Interface mutations in a nanobody designed against TonB from Nannocystis pusilla

The site on the energy transducer TonB posed a mixed chemical problem. Its β-strands and adjoining loops placed aromatic and aliphatic side chains among arginines, aspartates and exposed backbone groups, so a binder had to cover nonpolar surface without stranding polar groups or crowding like charges. All structures and binding effects described here were computed rather than measured, and they may be mistaken.

Target sequence: MSPRRRPATLGEYALLHKPDPPEHRLASIAREAGLADWTFVNRTTFCVEVDGTTGAVKTLRSTGIPRIDAVVRDTVDEWRFSPFEVDGKPVRVCSEARFDLRFPG

Starting nanobody (VHH) sequence: QVKLQESGGGLVQPGGSLRLSCASSVPISSFYNMGWYRQAPGKQRELVAGINSSGSTLYADSVKGRFTISRDDAKNTVFLQMNSLTTEDTAVYYCNAGIDRGTRIDDYWGQGTQVTVSS

The predicted pose of the binder on its target:
Amino acid sequence: MSPRRRPATLGEYALLHKPDPPEHRLASIAREAGLADWTFVNRTTFCVEVDGTTGAVKTLRSTGIPRIDAVVRDTVDEWRFSPFEVDGKPVRVCSEARFDLRFPG
Amino acid sequence: QVKLQESGGGLVQPGGSLRLSCASSVPISSFYNMGWYRQAPGKQRELVAGINSSGSTLYADSVKGRFTISRDDAKNTVFLQMNSLTTEDTAVYYCNAGIDRGTRIDDYWGQGTQVTVSS
């Protein structure tokens, strides 16, 4: 995989692959746990590694439902970014993602 | 502006009971769901109990059968009745509420109330 030039800020870098949490997995959990008419907020930290993969994926703010938190962590583990560079050198950059999770009745 | 204020925390012996209250500055009927979280030193904040707008409840496995969440819409207050307390229940307890704005969920937190279970 060829390295890519980092944008000037995080908001300017190219996202190569950033799937949302899969709705079918969340719906399955919601049926089993009775989550109709519930909302949750998850916050998950991660680092973009020098090769553009994501690492150090951790739940910062749990939904309180471990299986949902795990789906979110798995999702963030799949994210891929253009590698970040400062002055032409690859750098590791850590950030946070917020997930608004709605389970309709 | 939405404000949540917890009360009812304190020091209690193992086996004892406490009732926490969370008073809201706005009608609690405007929230999609409300809940109680707790955070012990060195641990992540975890959901303890929740109640949604239809009155359905959720509980963490560790508190089922011992804790009861309830709401009183006329008083704009949510309660957590905590029975059969153990030292493992020692934590700061936070009230949380969410409003679904469509494009985002606005969530609100109280400042927390300390619960200490100790002999």

Residues were numbered sequentially along each chain, not by an antibody scheme. In the starting model, nanobody CDR1 and CDR2 met the target around L35 and D37 to T39, CDR3 lay against target T39, V41, R61, R98, D100 and R102, and the framework reached target R61 and G64. Each mutant was made from the current lead, initially the starting design, and compared with it. All mutations were in the nanobody.

Mutant 1. Swapping in N52->L was predicted to leave the nanobody a far weaker binder. In CDR2, N52 had hydrogen-bonded to the backbone of target D37 and rested against target W38. With leucine, the complex could not be modelled reliably. Leucine is similar in size but has no polar side-chain atoms, so this design may have depended on that hydrogen bond. The mutation was not kept.

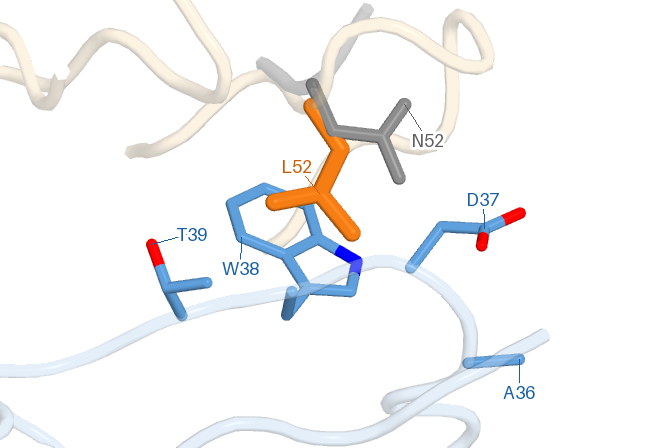
N52->L overlaid on the earlier design's pose near target D37 and W38, with the old side chain gray, the new one orange and target residues blue. In every panel, a dashed line is a polar contact in that particular model; the text counts only contacts that most of the models share.

Mutant 2. I105->L seemed not to matter for predicted binding. In CDR3, leucine reproduced the contacts of isoleucine with target T39, V41, D100 and R102, including the backbone hydrogen bonds to target R98 and D100. The site apparently accepted either branching pattern. Nanobody Y32 lost contact with target D37 and W38 at no evident cost. Isoleucine was retained.

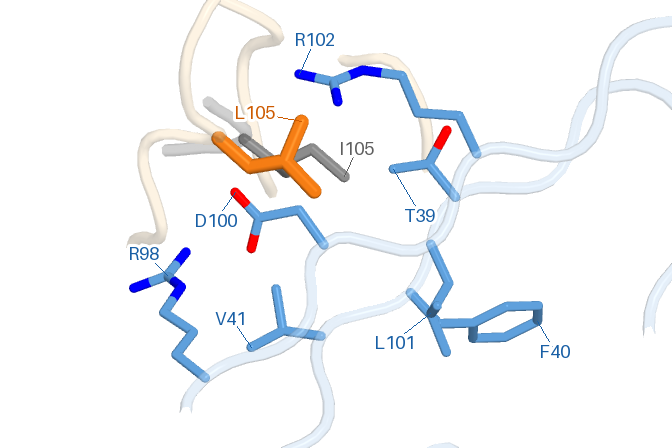
I105->L beside target T39, V41, R98, D100 and R102.

Mutant 3. On computed evidence, D107->V appeared to hurt binding. This CDR3 aspartate had touched target V41 and formed a salt bridge with target R61. Valine might suit the nonpolar neighbour but cannot pair with an arginine, and the lost charge may explain why the mutant had no dependable placement. The current lead was unchanged.

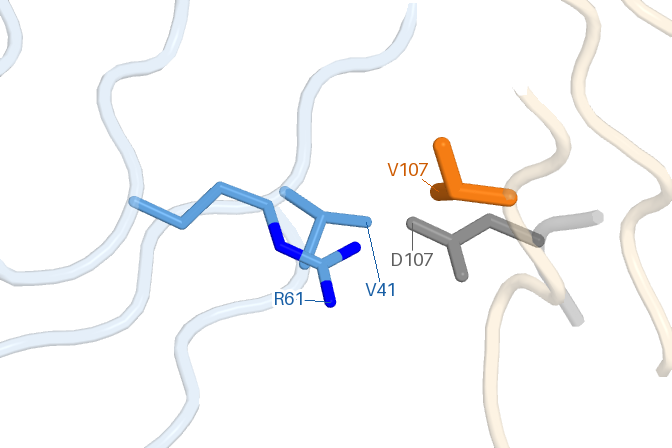
D107->V with target V41 and R61.

Mutant 4. Introducing N33->V was expected to make the nanobody a much weaker binder. In CDR1, N33 had lain against target W38 while hydrogen-bonding to both the backbone and side chain of target T39. The mutant gave no trustworthy complex, plausibly because valine could not satisfy the polar edge of that strand. It was discarded.

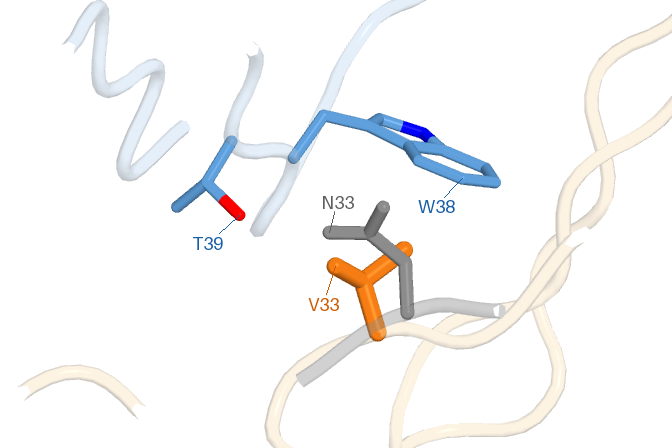
N33->V with target W38 and T39.

Mutant 5. N96->P seemed to hurt predicted binding. At the base of CDR3, N96 had only grazed target R61, and proline made no consistent target contact. Nanobody L58 gained contact with target F40, while nanobody N33 lost its bond to the side chain of target T39. Proline removes a backbone NH and restricts the chain, so the cost may have arisen indirectly, through loop shape. Asparagine stayed.

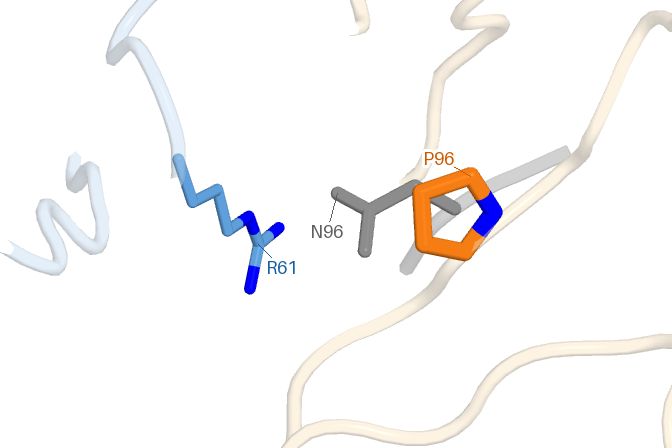
N96->P near target R61.

Mutant 6. D107->N also appeared to weaken binding in the prediction. Asparagine nearly matches aspartate in shape and can still hydrogen-bond, yet the arrangement against target V41 and R61 gave way to an uncertain placement. Taken with the valine result, this suggested that the negative charge facing R61 was what the starting design needed here. D107 was retained.

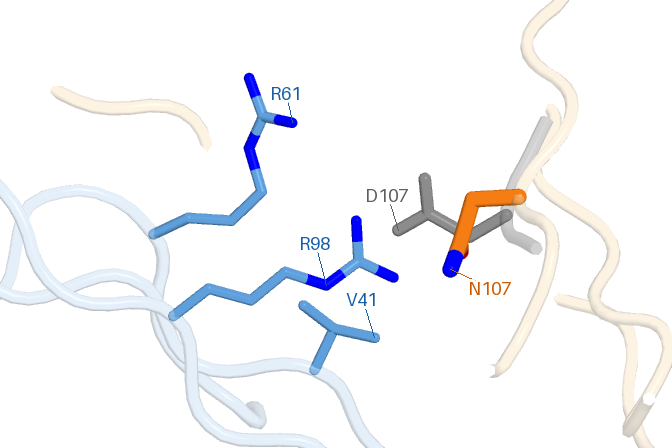
D107->N with target V41, R61 and R98.

Mutant 7. Swapping in Y32->V was predicted to leave an about equally good binder. The CDR1 tyrosine had covered target D37, W38 and T39, whereas the smaller valine reached only T39. Nanobody D100 also lost its packing against target R102. The aromatic ring therefore seemed to contribute little despite its broad footprint. The current lead stayed as it was.

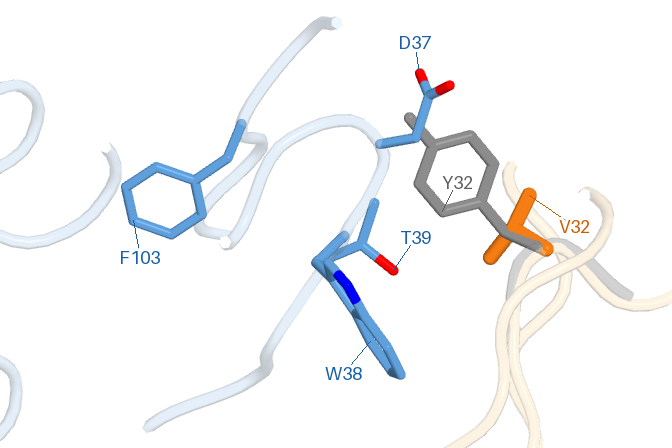
Y32->V with target D37, W38 and T39.

Mutant 8. G50->M seemed to hurt modelled binding. This CDR2 glycine had only brushed target W38. Methionine lay against both W38 and target F40, and nanobody L58 also reached F40, while nanobody Y32 withdrew from target D37 and W38. The added nonpolar contact did not account for the decline, though a side chain here may have disturbed the surrounding fit. The mutation was dropped.

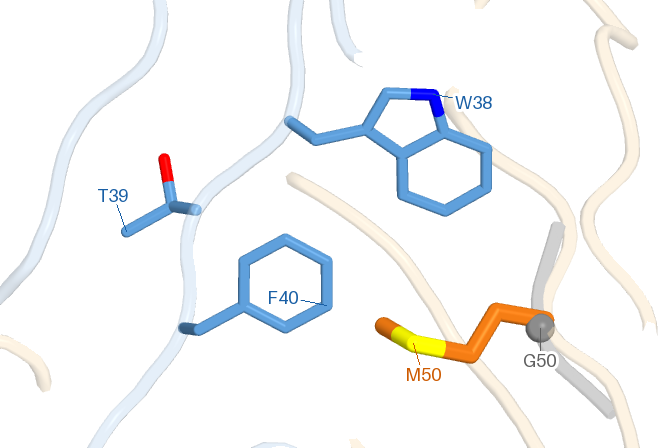
G50->M with target W38, T39 and F40.

Mutant 9. By computation, G50->N likewise appeared to hurt binding. Replacing the glycine next to target W38 with an amide left the binding mode unresolved. Since both a polar and a nonpolar replacement fared worse, the position probably offered little room for a side chain. Glycine stayed.

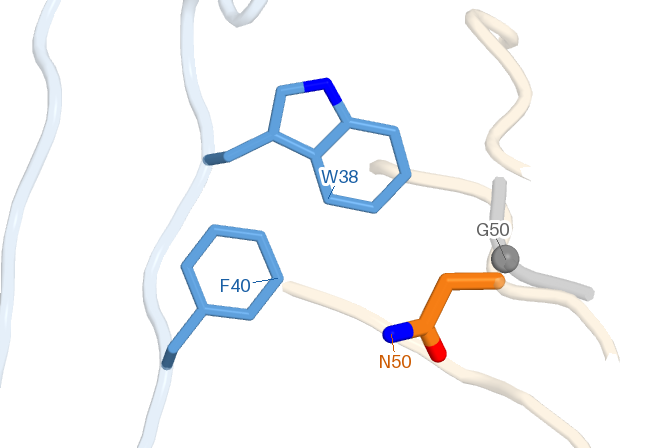
G50->N with target W38 and F40.

Mutant 10. Introducing T103->I/D107->P was expected to leave a far weaker binder. In CDR3, T103 had made only glancing contact with target D100 and R102, while D107 had supplied the salt bridge to target R61. No reliable complex emerged. Losing that charge was consistent with the earlier D107 mutants, and proline may also have distorted the loop, but the effects of the mutations could not be separated. Neither was kept.

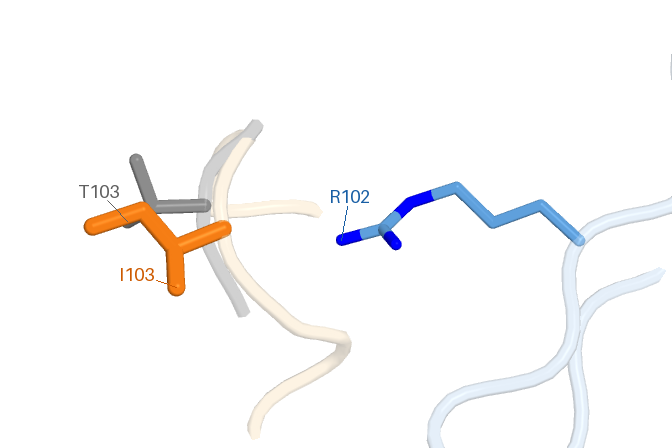
T103->I overlaid on the earlier design's pose beside target R102.

Mutant 11. N52->D seemed to hurt predicted binding severely. Aspartate keeps the shape that had fitted against target W38, but it cannot donate a hydrogen bond as asparagine can, and it would bring a negative charge near target D37. Either change could explain why the mutant could not be placed with confidence. The current lead was unchanged.

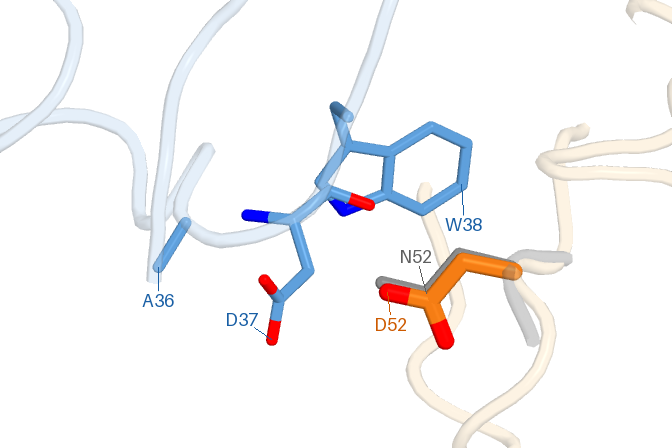
N52->D overlaid on the earlier design's pose near target A36, D37 and W38.

Mutant 12. In the prediction, I105->N appeared to cost a great deal of binding. Isoleucine had nestled among target T39, V41, D100 and R102, and with asparagine no credible arrangement was found. Given that leucine had been tolerated, a nonpolar side chain was probably needed to fill this space and steady the backbone bonds to target R98 and D100. The mutant was rejected.

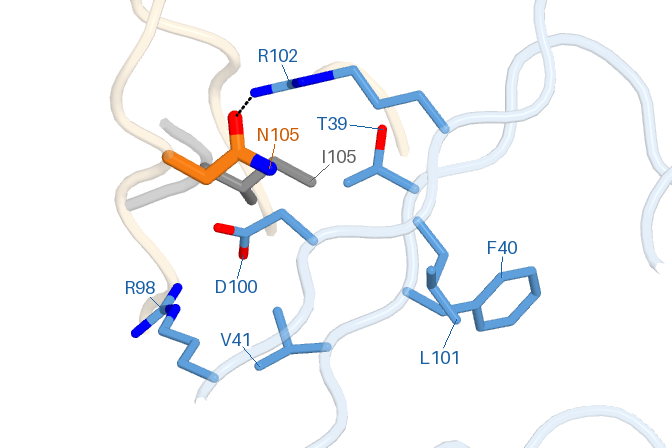
I105->N among target T39, V41, R98, D100 and R102.

Mutant 13. Swapping in N33->Q was predicted to leave the nanobody a stronger binder. Glutamine kept the contact with target W38 and the bond to the backbone of target T39, though not the bond to its side chain. The framework engaged further: nanobody Q44 met target S62, the backbone of nanobody R45 hydrogen-bonded to S62, and nanobody L47 reached target F40. Nanobody Y32 lost contact with target D37 and W38, and nanobody D100 lost its packing against target R102. The longer amide may have let the domain settle differently while still holding the strand. This mutant became the current lead.

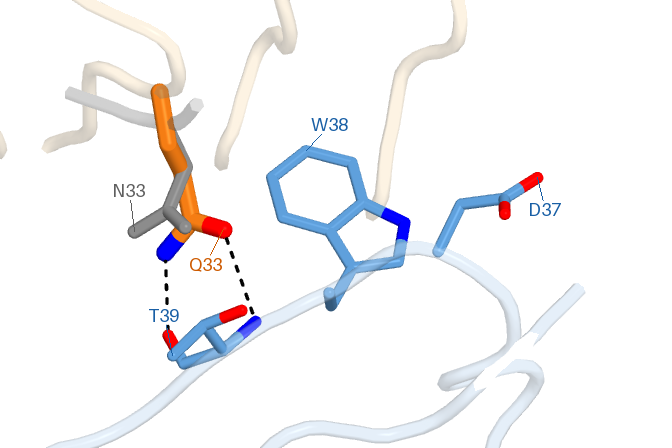
N33->Q with target D37, W38 and T39.

Mutant 14. Q33->L seemed to hurt computed binding badly. Leucine could in principle lie against target W38, but it could not replace the glutamine's bond to the backbone of target T39, and the complex became poorly defined. As with valine, the result pointed to a need for a hydrogen-bonding side chain here. Q33 was retained.

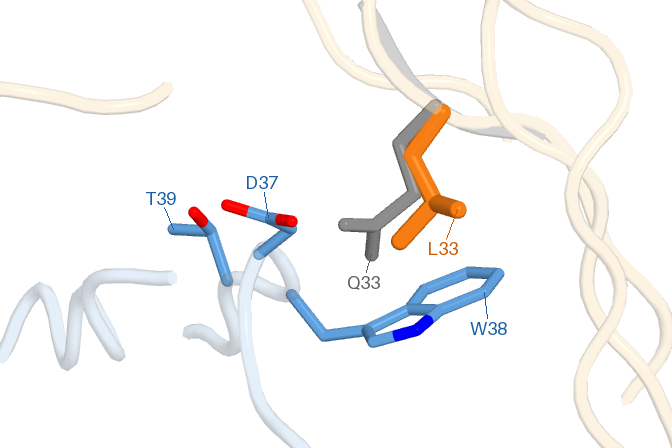
Q33->L overlaid on the earlier design's pose near target D37, W38 and T39.

Mutant 15. On computed evidence, G98->Q appeared to help binding. This CDR3 glycine had made no lasting target contact, whereas glutamine hydrogen-bonded to both the backbone and side chain of target T39. Nanobody Y32 gained a bond to the backbone of target D37, and nanobody R104 no longer sat close to the like charge of target R43. A second amide on T39 was the most direct explanation for the gain. The mutation joined Q33 in the current lead.

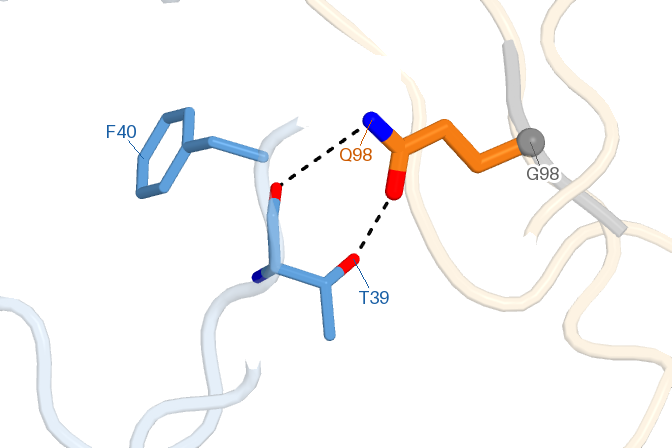
G98->Q with target T39 and F40.

Mutant 16. Introducing N52->F/T57->V was expected to make the nanobody a much weaker binder. Both positions lay in CDR2 beside target W38. In the current lead, N52 rested on that ring, no longer bonding to target D37, and T57 only skimmed it. The mutant had no reliable binding mode. Phenylalanine may have been too bulky, but a cost from valine could not be excluded. Neither mutation was carried forward.

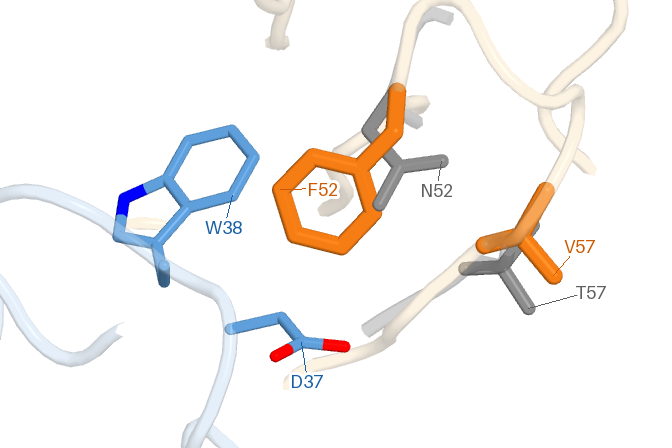
N52->F/T57->V near target D37 and W38.

Mutant 17. Y32->K/N52->L seemed to help predicted binding. Lysine gave up the tyrosine's contact with target T39 but kept a hydrogen bond to the backbone of target D37, and its positive charge may have suited that acidic residue. Leucine lay against target W38, as asparagine had. N52->L alone had fared very poorly in the starting design, but there N52 had bonded to D37. Here Q33 and Q98 were present and position 32 held that backbone, which may have freed position 52 to be nonpolar. Neither mutation could be credited alone, and both entered the current lead.

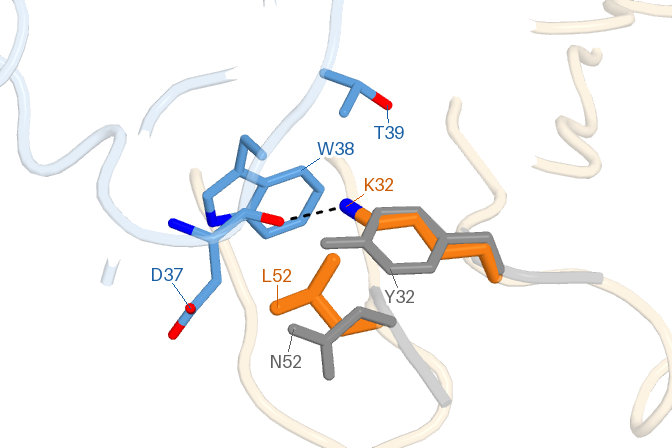
Y32->K/N52->L with target D37, W38 and T39.

Mutant 18. D100->Y appeared to hurt binding in the model. In CDR3, nanobody D100 had formed a salt bridge with target R102. Tyrosine instead lay against target T39 and hydrogen-bonded to it, while nanobody L52 gained contact with target D37 and the backbone of nanobody T103 bonded to target R102. These additions apparently did not make up for the lost charge pair. Aspartate was retained.

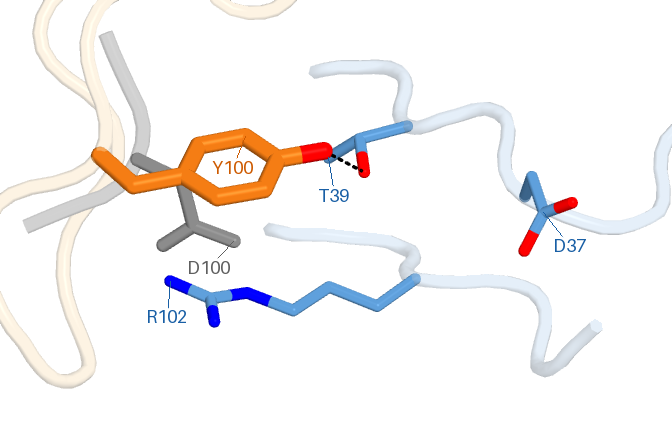
Nanobody D100->Y with target D37, T39 and R102.

The best design overall was mutant 17, which carried Y32->K/N33->Q/N52->L/G98->Q and was predicted, with a confidently modelled interface, to bind far better than the starting design.

Final nanobody sequence: QVKLQESGGGLVQPGGSLRLSCASSVPISSFKQMGWYRQAPGKQRELVAGILSSGSTLYADSVKGRFTISRDDAKNTVFLQMNSLTTEDTAVYYCNAQIDRGTRIDDYWGQGTQVTVSS

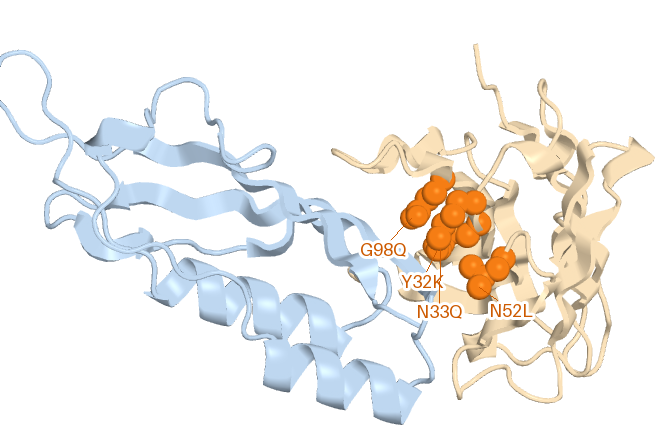
The whole final complex, with the target pale blue, the nanobody pale orange and side chains that differ from the start shown as orange spheres.

Overall, the predictions favored a binder that satisfied the polar groups along target D37 to T39 and covered the nonpolar surface beside them. Glutamines at nanobody positions 33 and 98 both bonded to the backbone and side chain of target T39 in the final model, and nanobody K32 held the backbone of target D37. Nanobody L52 and L58 lay against target W38, although leucine at 52 was favored only in the later background, together with K32. The framework added contacts through Q44 and R45 near target S62, and through L47 against target F40, G64 and I65.

In CDR3, the predictions favored isoleucine or leucine at position 105, against target T39 and V41, and aspartate at position 100, opposite target R102. Nanobody D107 mattered opposite target R61 in the starting design, though it was not among the final contacts. Nanobody R45 remained near target R61, and nanobody R104 near target R43 and R98, and relieving these like charges went untested. The changes to avoid were an aliphatic residue at nanobody position 33, a small polar one at 105, aspartate at 52, added bulk at 50, proline at 96, and removal of the acidic side chains that paired with target arginines.